Engineer: The target is UPF0102 protein ENH93_03745, from Gammaproteobacteria.

Target sequence: MKPNDNTRHQSGPQPVAPAKRRATGLAHEVLAAQYLTRQGLHLIESNFNCRVGEIDLIMKDEDTLVFVEVRYRTRADFMDPVTSVDYRKQKKLLRSATTYLKYRGLTDRVPCRIDVLGIRQSGRQGETEFNWIKNAIQQRY

Starting binder sequence: MLTLKELVKKVLKLLGQKEKDAIEMKGMYGFWVPKSRKKEVEEILKGQNVEMEILSQTENELFVVIAVKEEQ

Folding the sequences together gives this model.
């Protein structure tokens, strides 16, 4: 039994691969936010976390508050990004959106909707395809 | 040595872009760079404690993400 167990040496060198791997998941949310900004939306907040779930992006479309679920798929995935948001995930998004509205004092004060943005690499030369489905989750809140 | 935010502001100014054209999330900044301006951006970042990754491209633009290296 050693007091110096090295399994806790969080200060290891920064390999290039982890920095680039960090760009895989979270960076796609950055790409999503930039895409939507070019479409005329404004980023309000990102990665809202609460006990019941999380919201990837919270944006504004004119007077409407827009909660965005970002779905990234590779070419190997045959399921389209919108279909992949199953019922359980939809319920978590609705709960998280409701929680966000309460935390910000916005319950029943602003129009809102939940969108899904699918992002897929075409696989040819790294081009990216976007599939933006507005108001994709319309369950009662 | 400049902070990440100061470096990104400098790059955006070089590109003629507004600060709102860049998205900041979880210690990363993402924005589009014309392919013809890639080298100029790389020169600004050279020797700074940041890394740049290209996530996507169109015919004329690269989407890049810039973040601080975790090494001090």
């Amino acid at each position: 039994m050693k007091p110096n167990d090295n399994t806790r040496h969080q200060s290891g060198p920064q390999p290039v691969a982890p920095a680039k791997r960090r760009a895989t998941g979270l960076a796609h949310e950055v790409l999503a936010a930039q895409y939507l900004t070019r479409q005329g939306l404004h980023l309000i907040e990102s990665n809202f976390n609460c006990r019941v779930g999380e919201i990837d992006l919270i944006m504004k479309d004119e007077d409407t508050l827009v909660f965005v679920e970002v779905r990234y798929r590779t070419r190997a995935d045959f399921m389209d990004p919108v279909t992949s948001v199953d019922y359980r995930k939809q319920k978590k998004l609705l709960r998280s959106a409701t929680t966000y509205l309460k935390y910000r004092g916005l319950t029943d004060r602003v129009p809102c909707r939940i969108d899904v943005l699918g992002i897929r690499q075409s696989g040819r030369q790294g081009e990216t395809e976007f599939n933006w489905i507005k108001n994709a989750i319309q369950q009662r809140y | 040595m400049l902070t990440l935010k100061e470096l990104v502001k400098k790059v955006l100014k070089l590109l003629g872009q507004k600060e709102k054209d860049a998205i900041e999330m979880k210690g990363m900044y993402g924005f589009w760079v014309p392919k013809s301006r890639k080298k100029e951006v790389e020169e600004i970042l050279k020797g700074q404690n940041v890394e740049m990754e290209i996530l996507s491209q169109t015919e004329n633009e690269l989407f890049v993400v810039i973040a601080v290296k975790e090494e001090q």

Analyst: All structures and binding effects here are model predictions, and experiments might show something different.

Engineer: Is the binder with M28G predicted to bind more strongly than the starting design, our reference?

Analyst: No, more weakly. The binder's M28, on its second strand, rests against the target's helical L26 and A27, and the glycine design has no reliable placement. Removing the side chain probably uncovers that nonpolar patch and may loosen the strand.

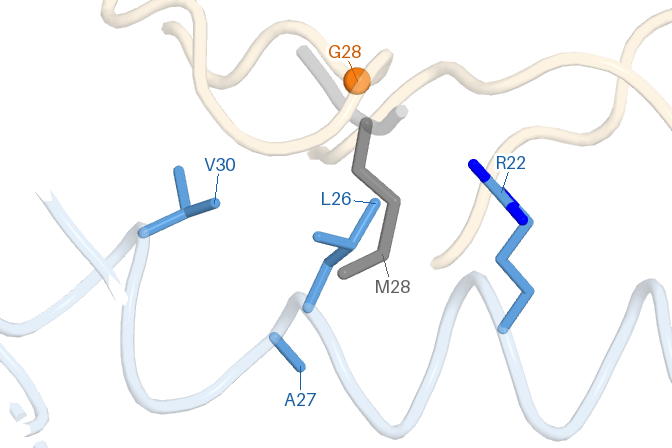
M28G near the target's R22, L26, A27 and V30, with the old side chain gray, the new orange and target residues blue. These views use one predicted model apiece and draw its polar contacts as dashes; a bond that most other predictions lack is treated as absent in the text.

Engineer: Will the target be held less tightly after K26D and E53W?

Analyst: Yes, less tightly, by prediction. In the reference, the binder's loop residue K26 touches the target's N47, and E53, on the third strand, lies against the target's K20 and A23. The new pose is uncertain. Aspartate may be too short or tryptophan too bulky, but their effects can't be separated.

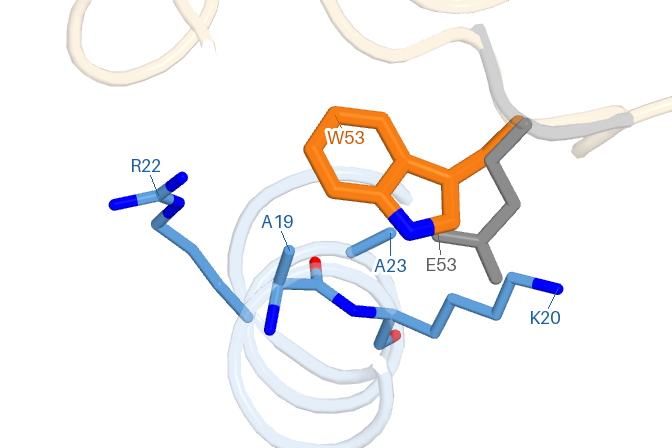
E53W laid onto the reference pose, near the target's A19, K20, R22 and A23.

Engineer: Is E51M a gain or a loss for binding?

Analyst: Seemingly neither; a predicted wash. The binder's E51, on the third strand, only grazes the target's A19, and methionine finds no lasting partner. The binder's E53 also slips off the target's A23, apparently at little cost.

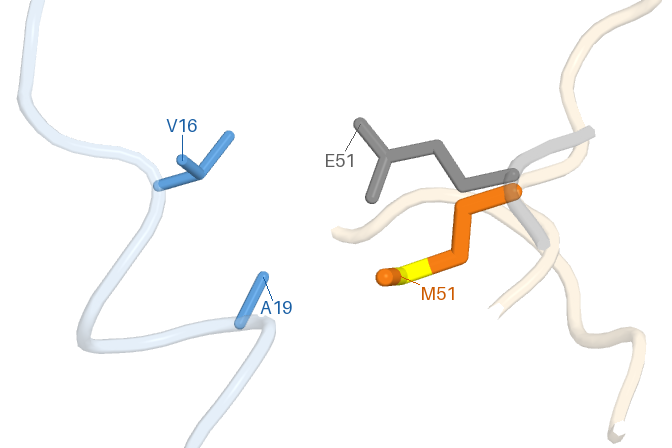
E51M beside the target's V16 and A19.

Engineer: Rate K20Y with F63L as a change to binding.

Analyst: Harmful, the predictions suggest. The binder's loop residue K20 merely brushes the target's T37 and H42, whereas F63, on the fourth strand, sits against the target's V30, L31 and Q34. With both replaced, the pose is unresolved. Leucine may cover that helix less well than a ring, though the tyrosine could also be responsible.

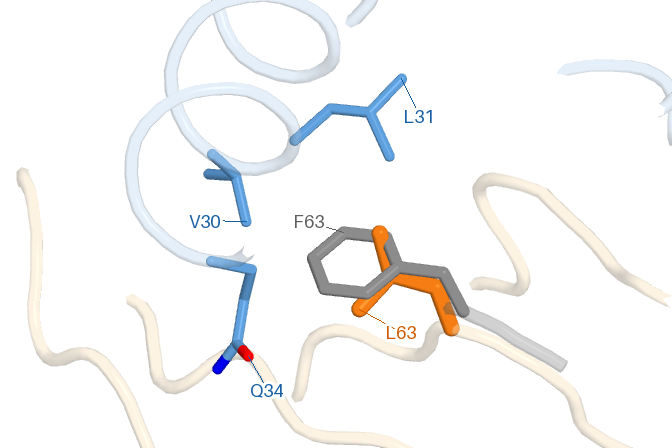
F63L facing the target's V30, L31 and Q34.

Engineer: Does F31L make a stronger binder than the reference?

Analyst: No, an equivalent one in the model. The binder's F31, on the second strand, hardly reaches the target's Q34, and leucine makes no persistent contact. The binder's I23 and M28 lose touch with the target's V30 and A27 respectively, without evident penalty.

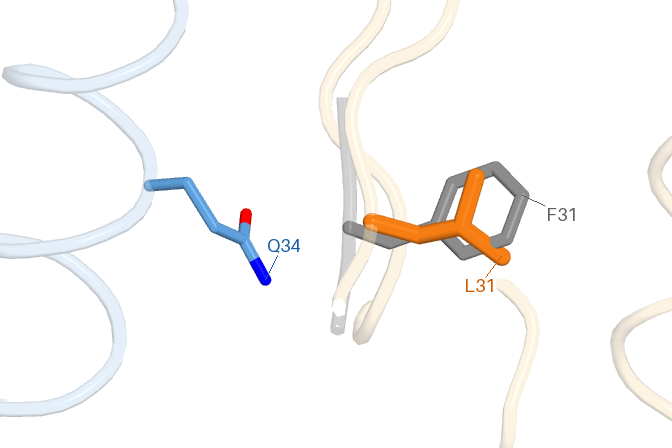
F31L near the target's Q34.

Engineer: Will G30E loosen the hold on the target?

Analyst: Yes, predicted binding is far weaker. The binder's G30, on the second strand, skims the target's V30 and Q34, and with glutamate no dependable pose emerges. I infer that the helix passes too close to admit a long, charged side chain.

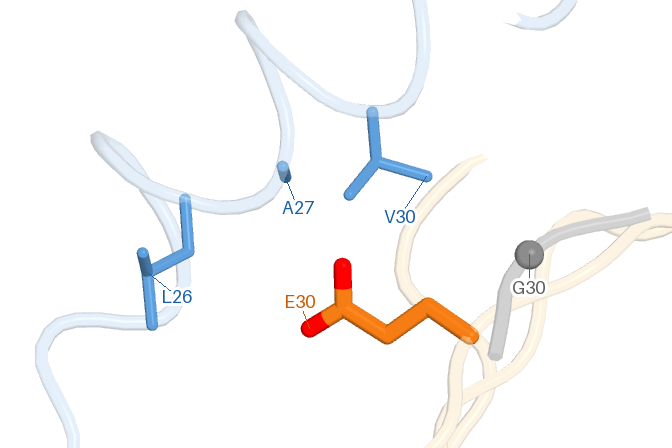
G30E facing the target's L26, A27 and V30.

Engineer: Do F31I and E70L add up to a gain or a loss?

Analyst: A large predicted loss. The binder gives up F31's faint contact with the target's Q34 and the salt bridge from its loop residue E70 to the target's R22, and its placement becomes uncertain. Leucine was tolerated at position 31, so isoleucine's branching might matter, but neither substitution is isolated.

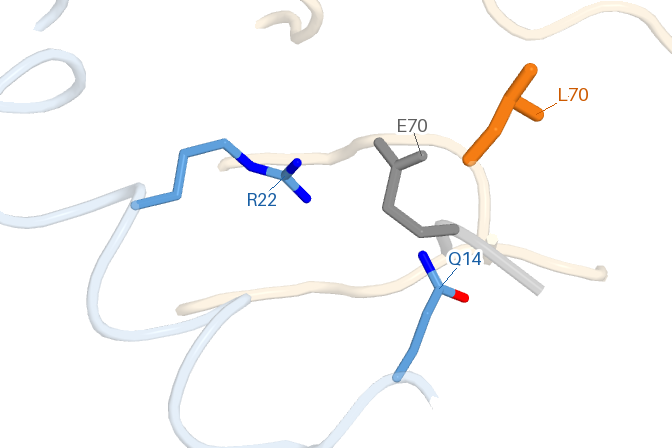
E70L laid onto the reference pose, near the target's Q14 and R22.

Engineer: How would you rate E61R?

Analyst: Most likely neutral for predicted binding. The binder's E61, on the fourth strand, forms a salt bridge with the target's R38, and arginine puts a like charge there instead. The pose shifts, and the binder's E70 loses its bridge to the target's R22. The contacts don't explain why this costs so little.

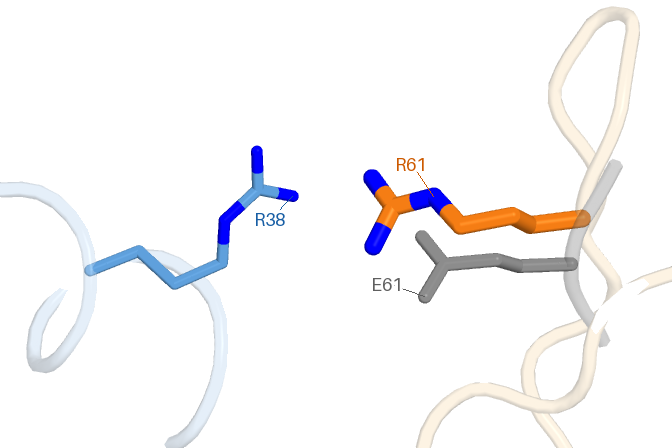
E61R beside the target's R38.

Engineer: Is the E71D design a stronger binder?

Analyst: No, it is predicted to be equivalent. Neither acid at this position in the binder's tail engages the target consistently, so shortening it plausibly matters little. The contact between the binder's E53 and the target's A23 disappears again.

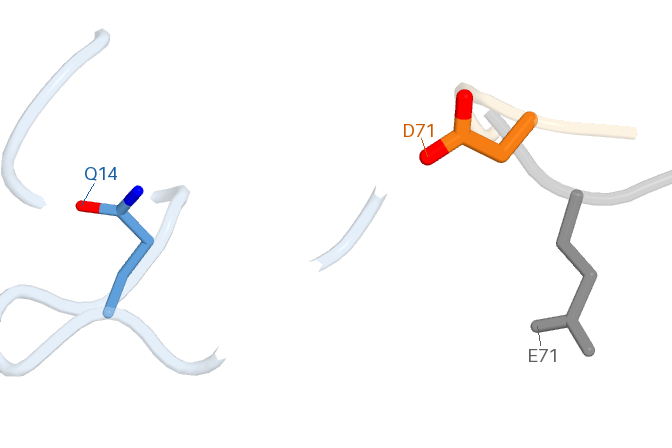
E71D with the target's Q14.

Engineer: Will the target be bound less tightly after E61V?

Analyst: No, about equally tightly in the model. Valine drops the salt bridge to the target's R38 and gains no partner. The backbone hydrogen bond to the target's Q34 passes from the binder's D21 to its F31, while its F63 loses contact with the target's V30 and Q34. Both substitutions at position 61 suggest the bridge is dispensable.

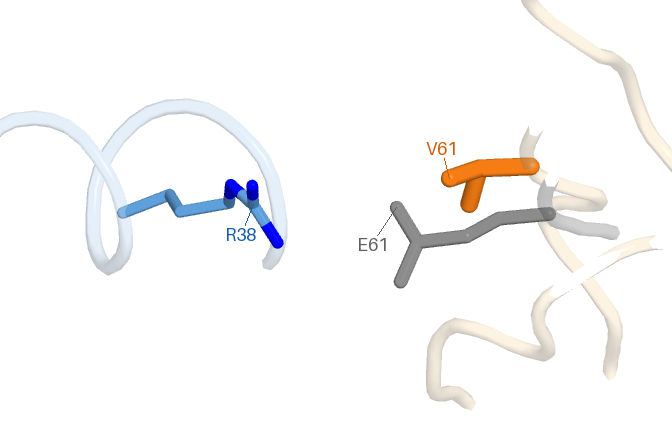
E61V near the target's R38.

Engineer: Gain or loss for K26E with E70A?

Analyst: Apparently neither, as modelled. Binder position 26 trades the target's N47 for packing against L26 and a hydrogen bond to S46. Alanine loses the bridge to the target's R22, and the binder's W32 and E53 come away from the target's Q34 and A23 respectively. Gains may offset losses.

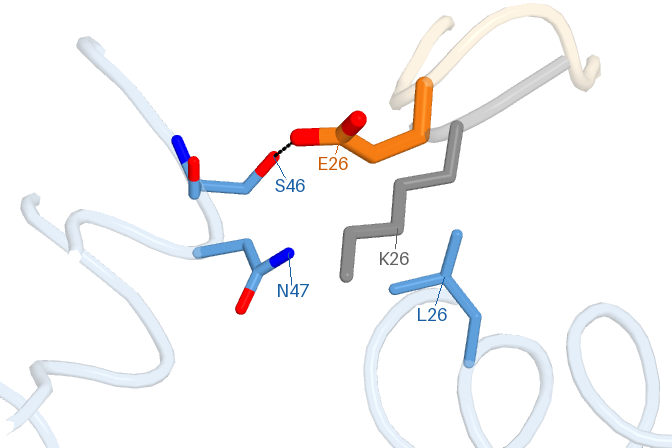
K26E among the target's L26, S46 and N47.

Engineer: Rate V65E together with E70N.

Analyst: Harmful to predicted binding, with no trustworthy pose. In the reference, the binder's V65, on the fourth strand, lightly touches the target's A27 and V30, while E70 pairs with the target's R22. Earlier designs tolerated losing that pair, so I suspect the charge facing a nonpolar patch, though this design can't establish it.

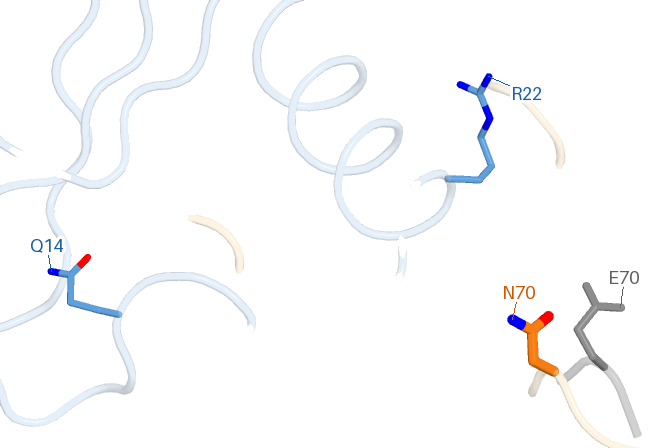
E70N near the target's Q14 and R22.

Engineer: Does E53M bind more strongly than the reference?

Analyst: Yes, more strongly by prediction, and it becomes the reference. Glutamate lay against the target's K20 and A23, yet methionine has no stable contact. The gains appear elsewhere: the binder's L55 makes a backbone hydrogen bond to the target's T128, and its V65 settles onto the target's A27 and V30. A flexible, uncharged side chain may let the sheet seat better.

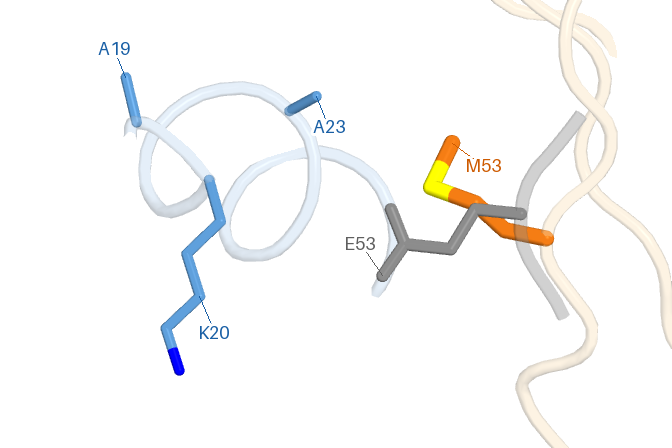
E53M near the target's A19, K20 and A23.

Engineer: Will adding M25R weaken the grip?

Analyst: Yes, greatly, according to the model. The binder's M25, on the first strand, nestles among the target's E29, V30, L43, S46 and L57. The arginine design has no convincing pose. Burying a charge in this largely nonpolar pocket probably costs more than pairing with the target's E29 could repay.

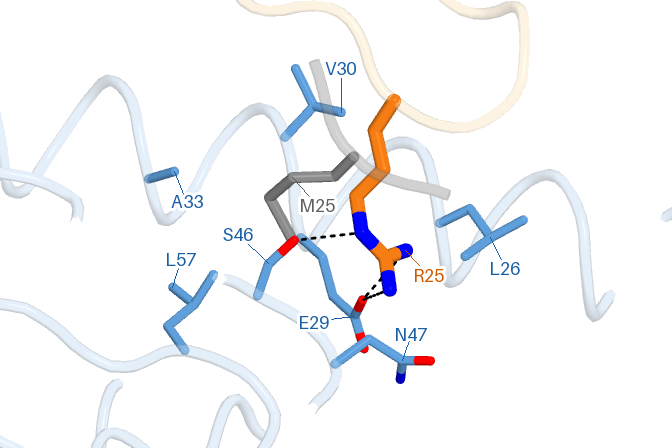
M25R among the target's L26, E29, V30, A33, S46, N47 and L57.

Engineer: Is F63Y a gain or a loss?

Analyst: Seemingly a gain in predicted binding, so it joins E53M in the reference. Tyrosine keeps the ring's contacts with the target's V30, L31 and Q34 and adds a hydrogen bond to Q34. The binder's M28 also reaches the target's V30. The hydroxyl appears to suit the polar edge of this patch.

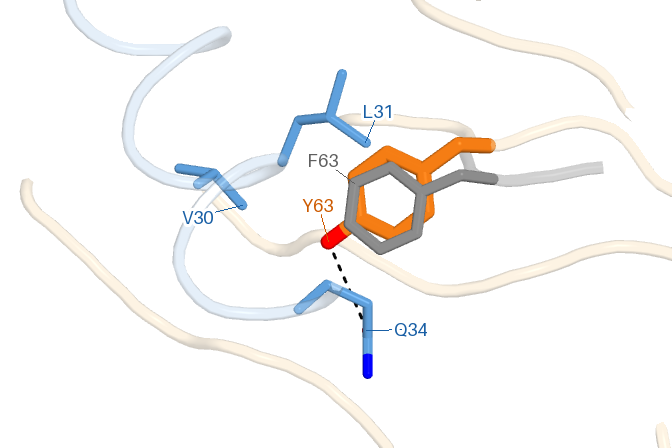
F63Y against the target's V30, L31 and Q34.

Engineer: Rate E61Q with A67H.

Analyst: Beneficial in the predictions, and both are kept. Neither fourth-strand position holds a steady contact in the current reference. Now the binder's Q61 just grazes the target's R38, and its H67 the target's A23. The binder's M53 gains packing against the target's T24, while its L55 loses a backbone hydrogen bond to the target's Q121. These small changes don't clearly explain the gain, and neither substitution can take sole credit.

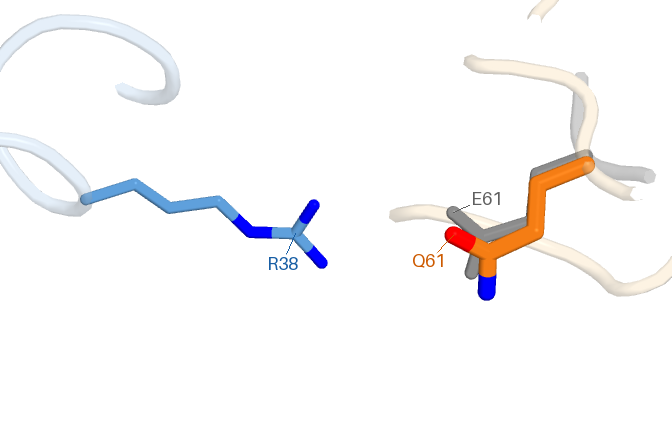
E61Q beside the target's R38.

Engineer: Which design is best overall?

Analyst: The one carrying E53M, E61Q, F63Y and A67H. Its predicted binding is far better than the starting design's, and its interface is modelled with confidence.

Final binder sequence: MLTLKELVKKVLKLLGQKEKDAIEMKGMYGFWVPKSRKKEVEEILKGQNVEMMILSQTENQLYVVIHVKEEQ

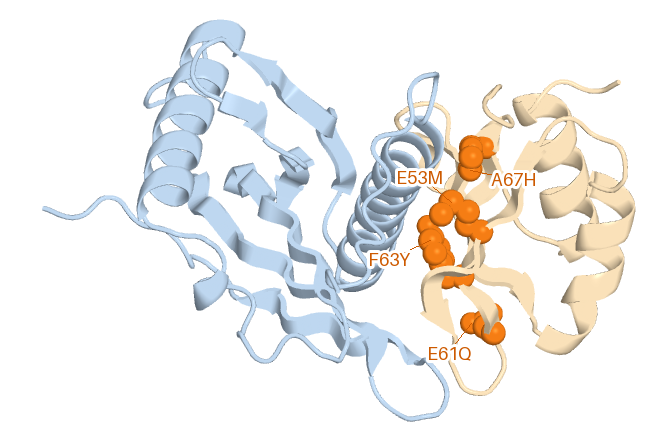
The final complex, with the target pale blue, the binder pale orange and side chains that differ from the start as orange spheres.

Engineer: What does this target want from a binder?

Analyst: The predictions favor a largely nonpolar sheet laid over the target's helix around A27, V30 and L31. On the binder, that means methionine at 25 filling the pocket by the target's L43 and L57, methionine at 28 and 53, and a tyrosine at 63 that both packs and hydrogen bonds to the target's Q34. The binder's I23, W32, L55 and V65 extend the packing, while its S56 and Q57 hydrogen bond to the target's T128 and the backbone of Q125, though none of these was varied alone.

The predictions argue against arginine at binder position 25, glutamate in place of the close-fitting G30 and stripping the side chain from 28. Less certainly, they disfavor a charge at 65 or losing the ring at 63. The salt bridges to the target's R22 and R38 appear optional.